Mutational analysis of a nanobody designed against a Pseudonocardia monooxygenase

Target, a Pseudonocardia monooxygenase or one domain of it: MTSTQKPQFGAATASSNMCGVTLMNNQIGYIVADILRGKEGVTVEEFPSMIRVDAKNVLIFDFDEITDIVGSEFDQTDFEEIMSTHYGRMVHFDDRTMLFANPEDAAEYIDFDLRPVD

Starting nanobody (VHH): QVQLQESGGGLVQPGGSLRLSCAASGRTFSTDLMSWFRQAPGKEREFVAVAFWDGIVLFYADSVQGRFTVSRDDAKNTVYLQMNSLKPEDTAVYYCAIGEIKSTKLRFKYWGQGTQVTVSA

The site comprised the target's Arg89–His92 strand, the following loop, a helix around Pro103 and the C-terminal stretch from Ile110 onward. Residues are numbered sequentially along each chain, not by an antibody scheme. All structures and outcomes were computed predictions, and none was measured. Each variant was made from and compared with the template, the best design up to that point.

F59P, in CDR2, was predicted to bind worse than the starting design. The binder's Phe59 had rested against target Phe112 and Leu114, whereas the proline variant could not be placed reliably. Loss of the ring and a more constrained backbone may both have contributed.

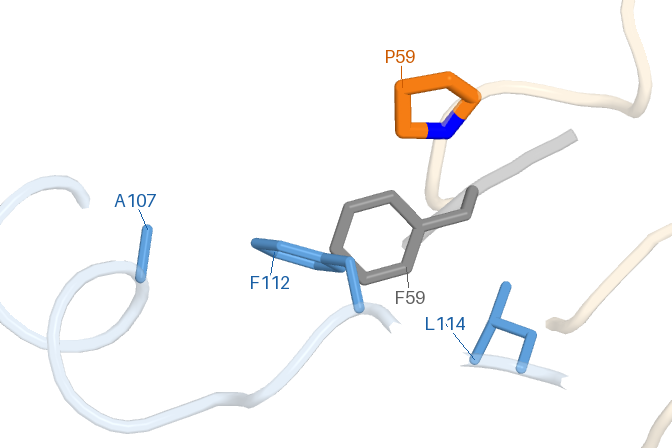
F59P with target Ala107, Phe112 and Leu114, showing the old side chain in gray, the new one in orange and target residues in blue. Throughout, dashed lines are the polar contacts of just the one model drawn; a bond that most other predictions lack is treated as absent in the text.

F59V also underperformed in silico, leaving the binding mode uncertain. Valine is hydrophobic but short, which suggested that covering target Phe112 and Leu114 took the reach and flat surface of an aromatic ring.

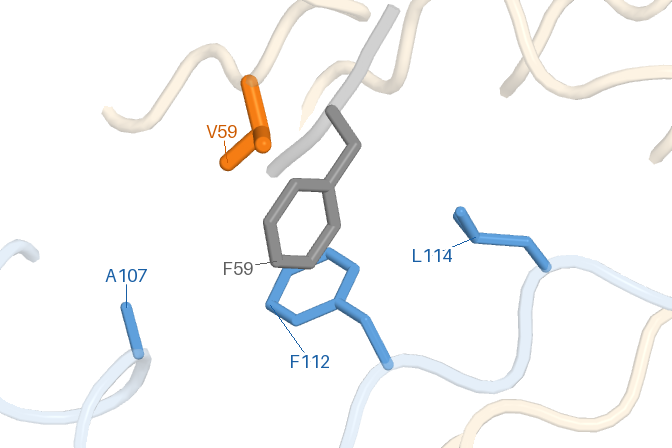
F59V with target Ala107, Phe112 and Leu114.

L33M, in CDR1, was disfavored by the calculation. The binder's Leu33 had only grazed target Ile110, yet methionine gave no dependable complex. So marginal a contact did not explain the loss.

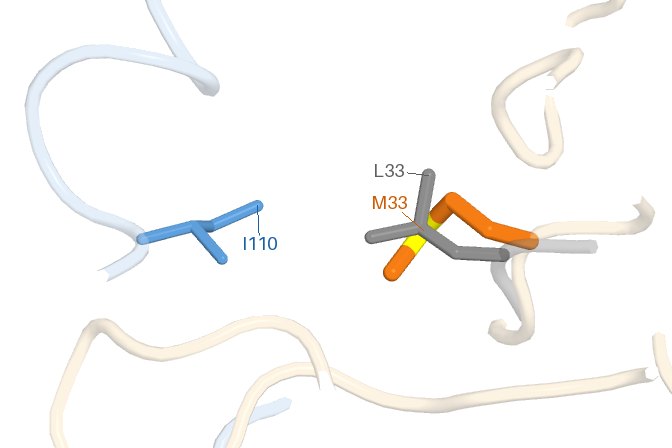
L33M, overlaid on the template's pose, with target Ile110.

I101L, in CDR3, was predicted to bind better and became the template. Like isoleucine, leucine lay against target Phe93 and Ile110 and formed a main-chain hydrogen bond with Asp94. Elsewhere, binder Arg107 gained contact with target Val117, while binder Phe59 lost target Leu114. Moving the side-chain branch away from the backbone may have eased the fit to this hydrophobic patch.

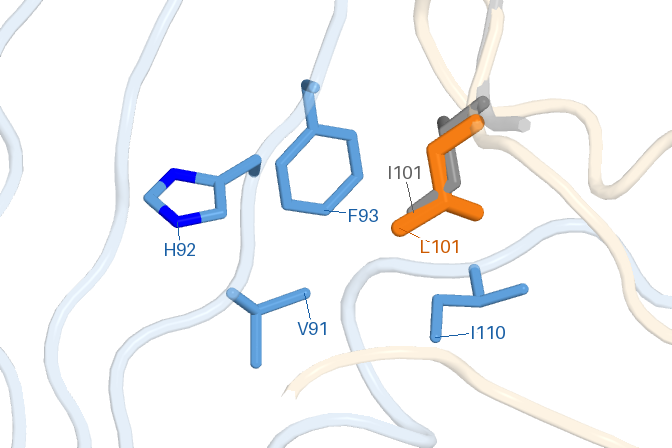
I101L with target Val91, His92, Phe93 and Ile110.

F29S/F52L/L101I was expected to be a weaker binder, and no reliable complex emerged. It undid the preceding gain and removed the binder's Phe52 ring from target Arg89 and Val91, while binder Phe29, in CDR1, had made no consistent contact. The three effects could not be separated.

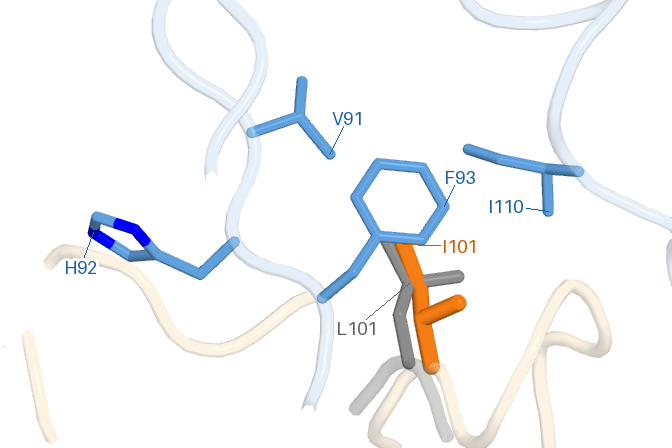
L101I with target Val91, His92, Phe93 and Ile110.

T104N, in CDR3, was predicted to bind about as well as the template and was not kept. Both residues formed a backbone hydrogen bond with target Asp111, an interaction that does not directly involve the side chain. Binder Arg107 lost its contact with target Val117 at no evident cost.

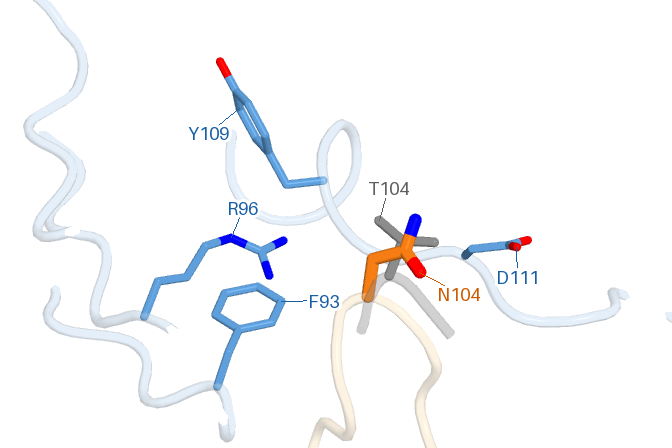
T104N with target Phe93, Arg96, Tyr109 and Asp111.

F52Q/F108L outperformed the template in silico, and both mutations were carried forward. In CDR2, Phe52 had leaned on target Arg89 and Val91; glutamine stayed against Arg89 and added hydrogen bonds to it and to the Met90 backbone. In CDR3, Phe108 had only brushed target Val117, whereas leucine settled against Leu114. Binder Arg45, Ile56 and Leu58 also gained contacts with target Leu114, Arg89 and Pro103, respectively. An amide plausibly suited the strand's polar groups better than a ring, although neither mutation was tested alone.

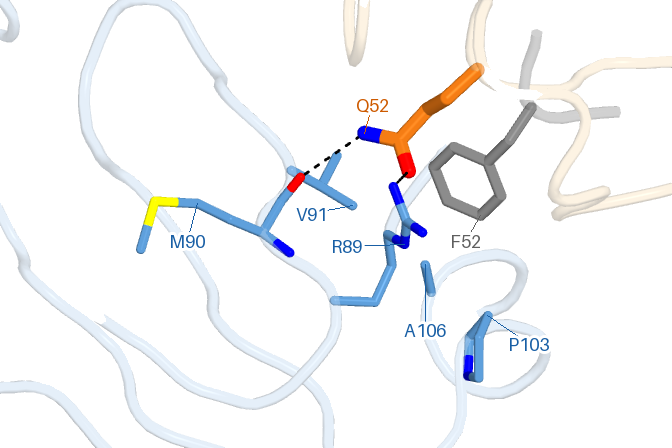
F52Q with target Arg89, Met90, Val91, Pro103 and Ala106.

L101F was predicted to bind far worse. The binder's Leu101 had combined packing against target Phe93 and Ile110 with a backbone bond to Asp94, and phenylalanine left no well-defined complex. The rigid ring was probably too bulky for a space that accepted leucine and isoleucine.

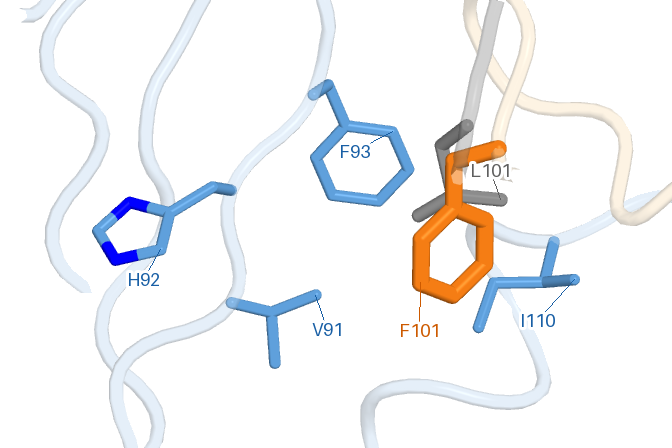
L101F with target Val91, His92, Phe93 and Ile110.

The calculation favored T31Q, in CDR1, and it entered the template. Binder Thr31 had hydrogen-bonded to target His92 in the starting design but by now scarcely reached it. Glutamine lay against the histidine, presumably because its longer side chain spanned the gap.

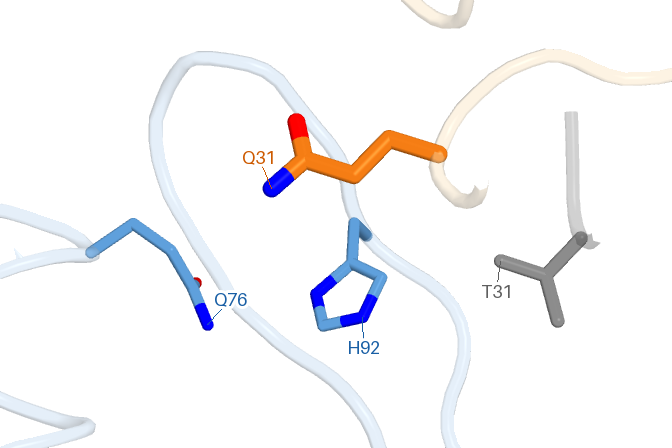
T31Q, with the previous binder overlaid on the new pose, beside target Gln76 and His92.

T104N/K105R was strongly disfavored by the calculation. In the template, Thr104 had bonded to the backbone of target Asp111, and Lys105 had formed salt bridges with target Asp111 and Asp113, close to the like charge of Arg115. The variant could not be positioned with confidence, so the fate of these contacts was unknown.

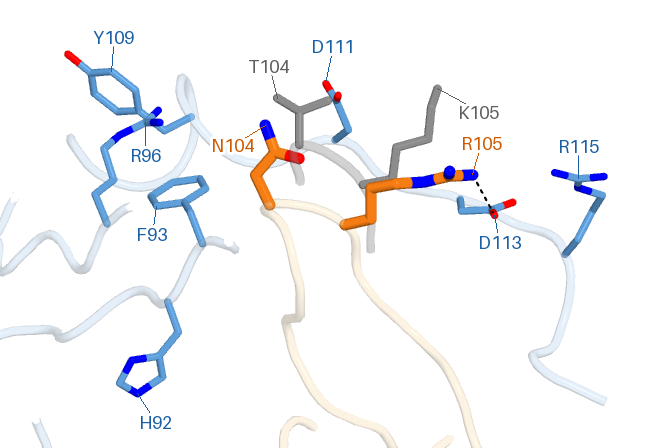
T104N/K105R with target His92, Phe93, Arg96, Tyr109, Asp111, Asp113 and Arg115.

T104N alone, on this same template, was expected to be a much weaker binder. No trustworthy complex replaced the one in which Thr104 had paired with target Asp111. Because the mutation had been neutral earlier, its effect appeared to depend on the surrounding sequence.

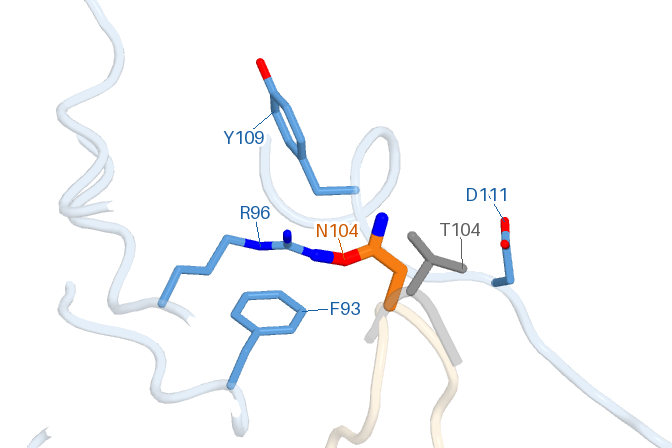
T104N with target Phe93, Arg96, Tyr109 and Asp111.

F29S/T104N/K105R was predicted to bind better, and all three mutations were retained. Binder Asn104 kept the backbone bond to target Asp111 and added a hydrogen bond to Arg96. Binder Arg105 exchanged the lysine's salt bridges for hydrogen bonds to the backbone of target Asp113 and Arg115. Only F29S distinguished this variant from the strongly disfavored T104N/K105R, yet neither Phe29 nor Ser29 touched the target consistently. The contacts therefore did not explain the reversal, which may have reflected an indirect effect on loop conformation.

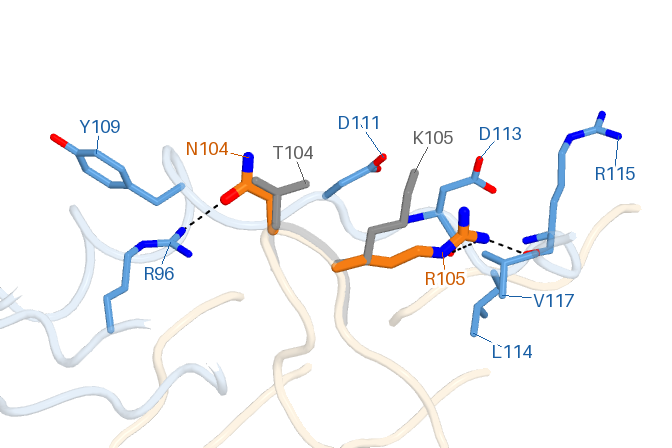
T104N/K105R with target Arg96, Tyr109, Asp111, Asp113, Leu114, Arg115 and Val117.

F59Y/N104D/L106E underperformed by a wide margin in silico and had no reliable binding mode. Binder Phe59 had contacted target Ala107 and Phe112, binder Asn104 had bonded to Arg96 and Asp111, and binder Leu106 had covered Phe112. Two new carboxylates may have been repelled by the nearby target aspartates, and glutamate is a poor partner for a hydrophobic ring, but no single mutation could be blamed.

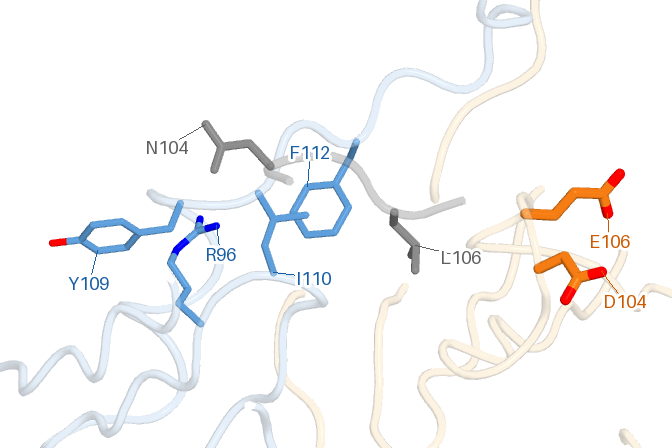
N104D/L106E, overlaid on the template's pose, with target Arg96, Tyr109, Ile110 and Phe112.

D54W/N104V was predicted to bind much worse, and its placement was uncertain. Tryptophan could not reproduce the salt bridge from CDR2 Asp54 to target Arg89, and valine lacked the amide of Asn104, which had hydrogen-bonded to target Arg96. Depriving either arginine of a polar partner may have mattered, as may the bulk of tryptophan.

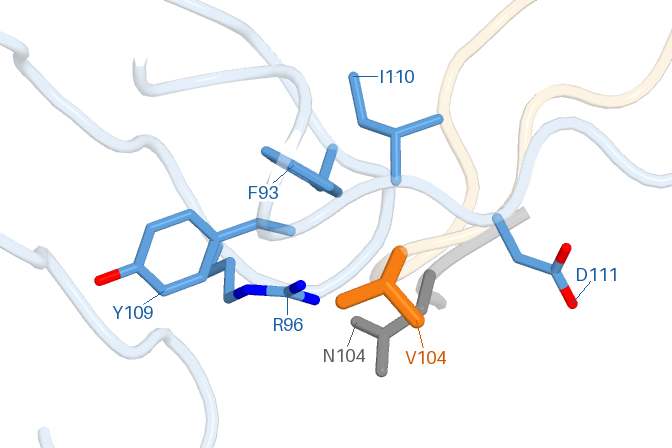
N104V, overlaid on the template's pose, with target Phe93, Arg96, Tyr109, Ile110 and Asp111.

The calculation strongly disfavored Q52R/D54N and produced no convincing complex. Binder Gln52 had hydrogen-bonded to target Arg89 and the Met90 backbone, while binder Asp54 had supplied the countercharge to Arg89. Together the mutations removed that negative charge and added a positive one, probably turning attraction into repulsion.

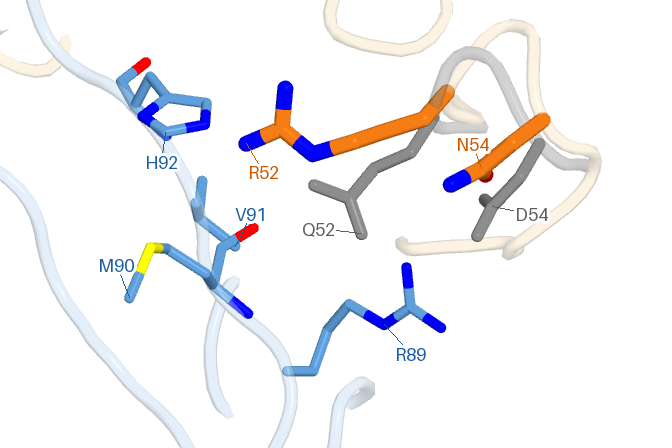
Q52R/D54N, overlaid on the template's pose, with target Arg89, Met90, Val91 and His92.

F59N/L106A was expected to be a weaker binder. Binder Asn59 kept contact with target Ala107 but lost Phe112, while binder Ala106 still touched Phe112 and gained backbone bonds with Asp111 and Asp113. Binder Phe37 and Leu108 also reached Phe112, and binder Gln31 gained a hydrogen bond to target His92. However, framework Arg45 and Phe47 lost their hold on target Leu114. The lost contacts, mostly hydrophobic, apparently outweighed the new ones.

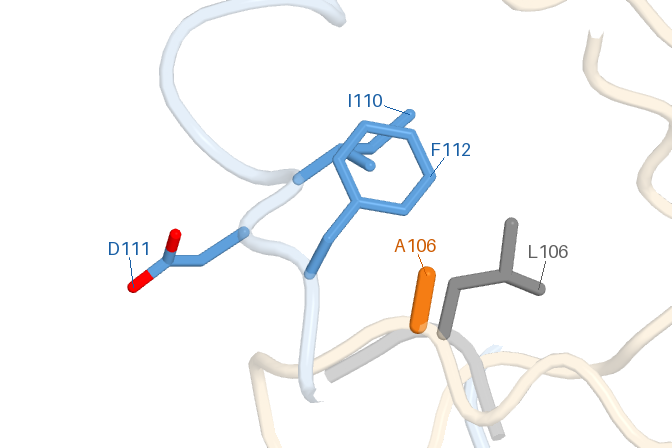
L106A with target Ile110, Asp111 and Phe112.

Q31R/R105M left predicted binding essentially unchanged and was not adopted. Binder Arg31 lay against target His92 as glutamine had. Binder Met105 rested on target Asp113 in place of the hydrogen bonds to the Asp113 and Arg115 backbone. Length may have mattered more than charge at both positions, unless opposing effects cancelled.

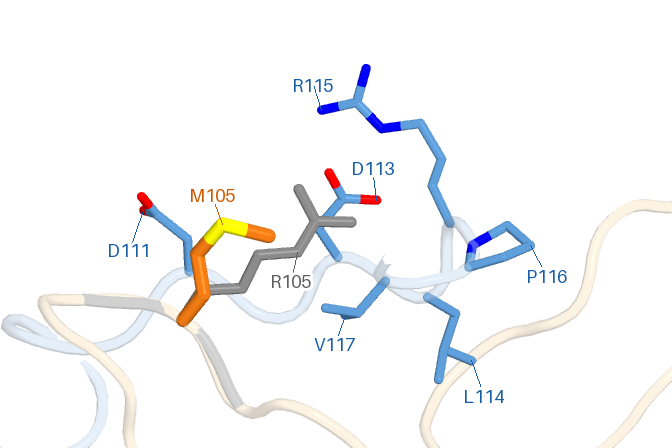
R105M with target Asp111, Asp113, Leu114, Arg115, Pro116 and Val117.

F59Y/R107S performed on a par with the template in silico and did not replace it. Tyrosine preserved the contacts of binder Phe59 with target Ala107 and Phe112, consistent with a preference for an aromatic ring. Neither Arg107 nor Ser107 in CDR3 engaged the target steadily, and a new backbone bond from binder Leu106 to target Asp111 brought no net gain.

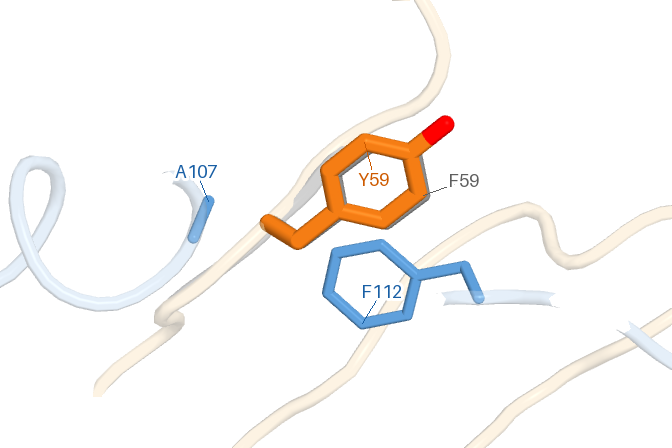
F59Y with target Ala107 and Phe112.

The best design overall carried F29S/T31Q/F52Q/I101L/T104N/K105R/F108L. It was predicted to bind far better than the starting nanobody, although confidence in its modelled interface was only moderate.

Final nanobody: QVQLQESGGGLVQPGGSLRLSCAASGRTSSQDLMSWFRQAPGKEREFVAVAQWDGIVLFYADSVQGRFTVSRDDAKNTVYLQMNSLKPEDTAVYYCAIGELKSNRLRLKYWGQGTQVTVSA

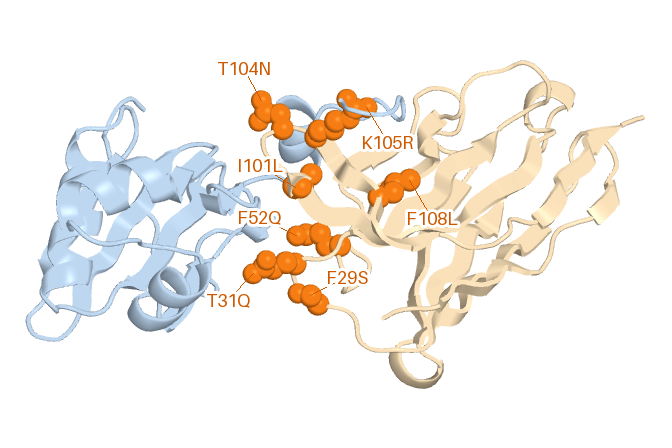
The final complex, with the target in pale blue, the binder in pale orange and side chains that differ from the start as orange spheres.

Taken together, the predictions favored a binder that met the target's arginines with polar groups and covered its hydrophobic C-terminal stretch. Target Arg89 was best served by an amide at binder position 52 and a carboxylate at 54, and target His92 by a long side chain at 31. Leucine was preferred at binder position 101, against target Phe93 and Ile110. Target Phe112 and Leu114 were covered by an aromatic ring at binder position 59, leucines at 106 and 108, and framework Phe37, Arg45 and Phe47. Binder Asn104 and Arg105 supplied hydrogen bonds to target Arg96 and the C-terminal backbone, but were favored only alongside Ser29.

The predictions argued against proline or valine at binder position 59, phenylalanine at 101 and methionine at 33. On the less direct evidence of combined mutations, they also disfavored a more positive surface facing target Arg89, acidic residues at binder positions 104 and 106, hydrophobic replacements at 54 and 104, and smaller side chains at 59 and 106 together.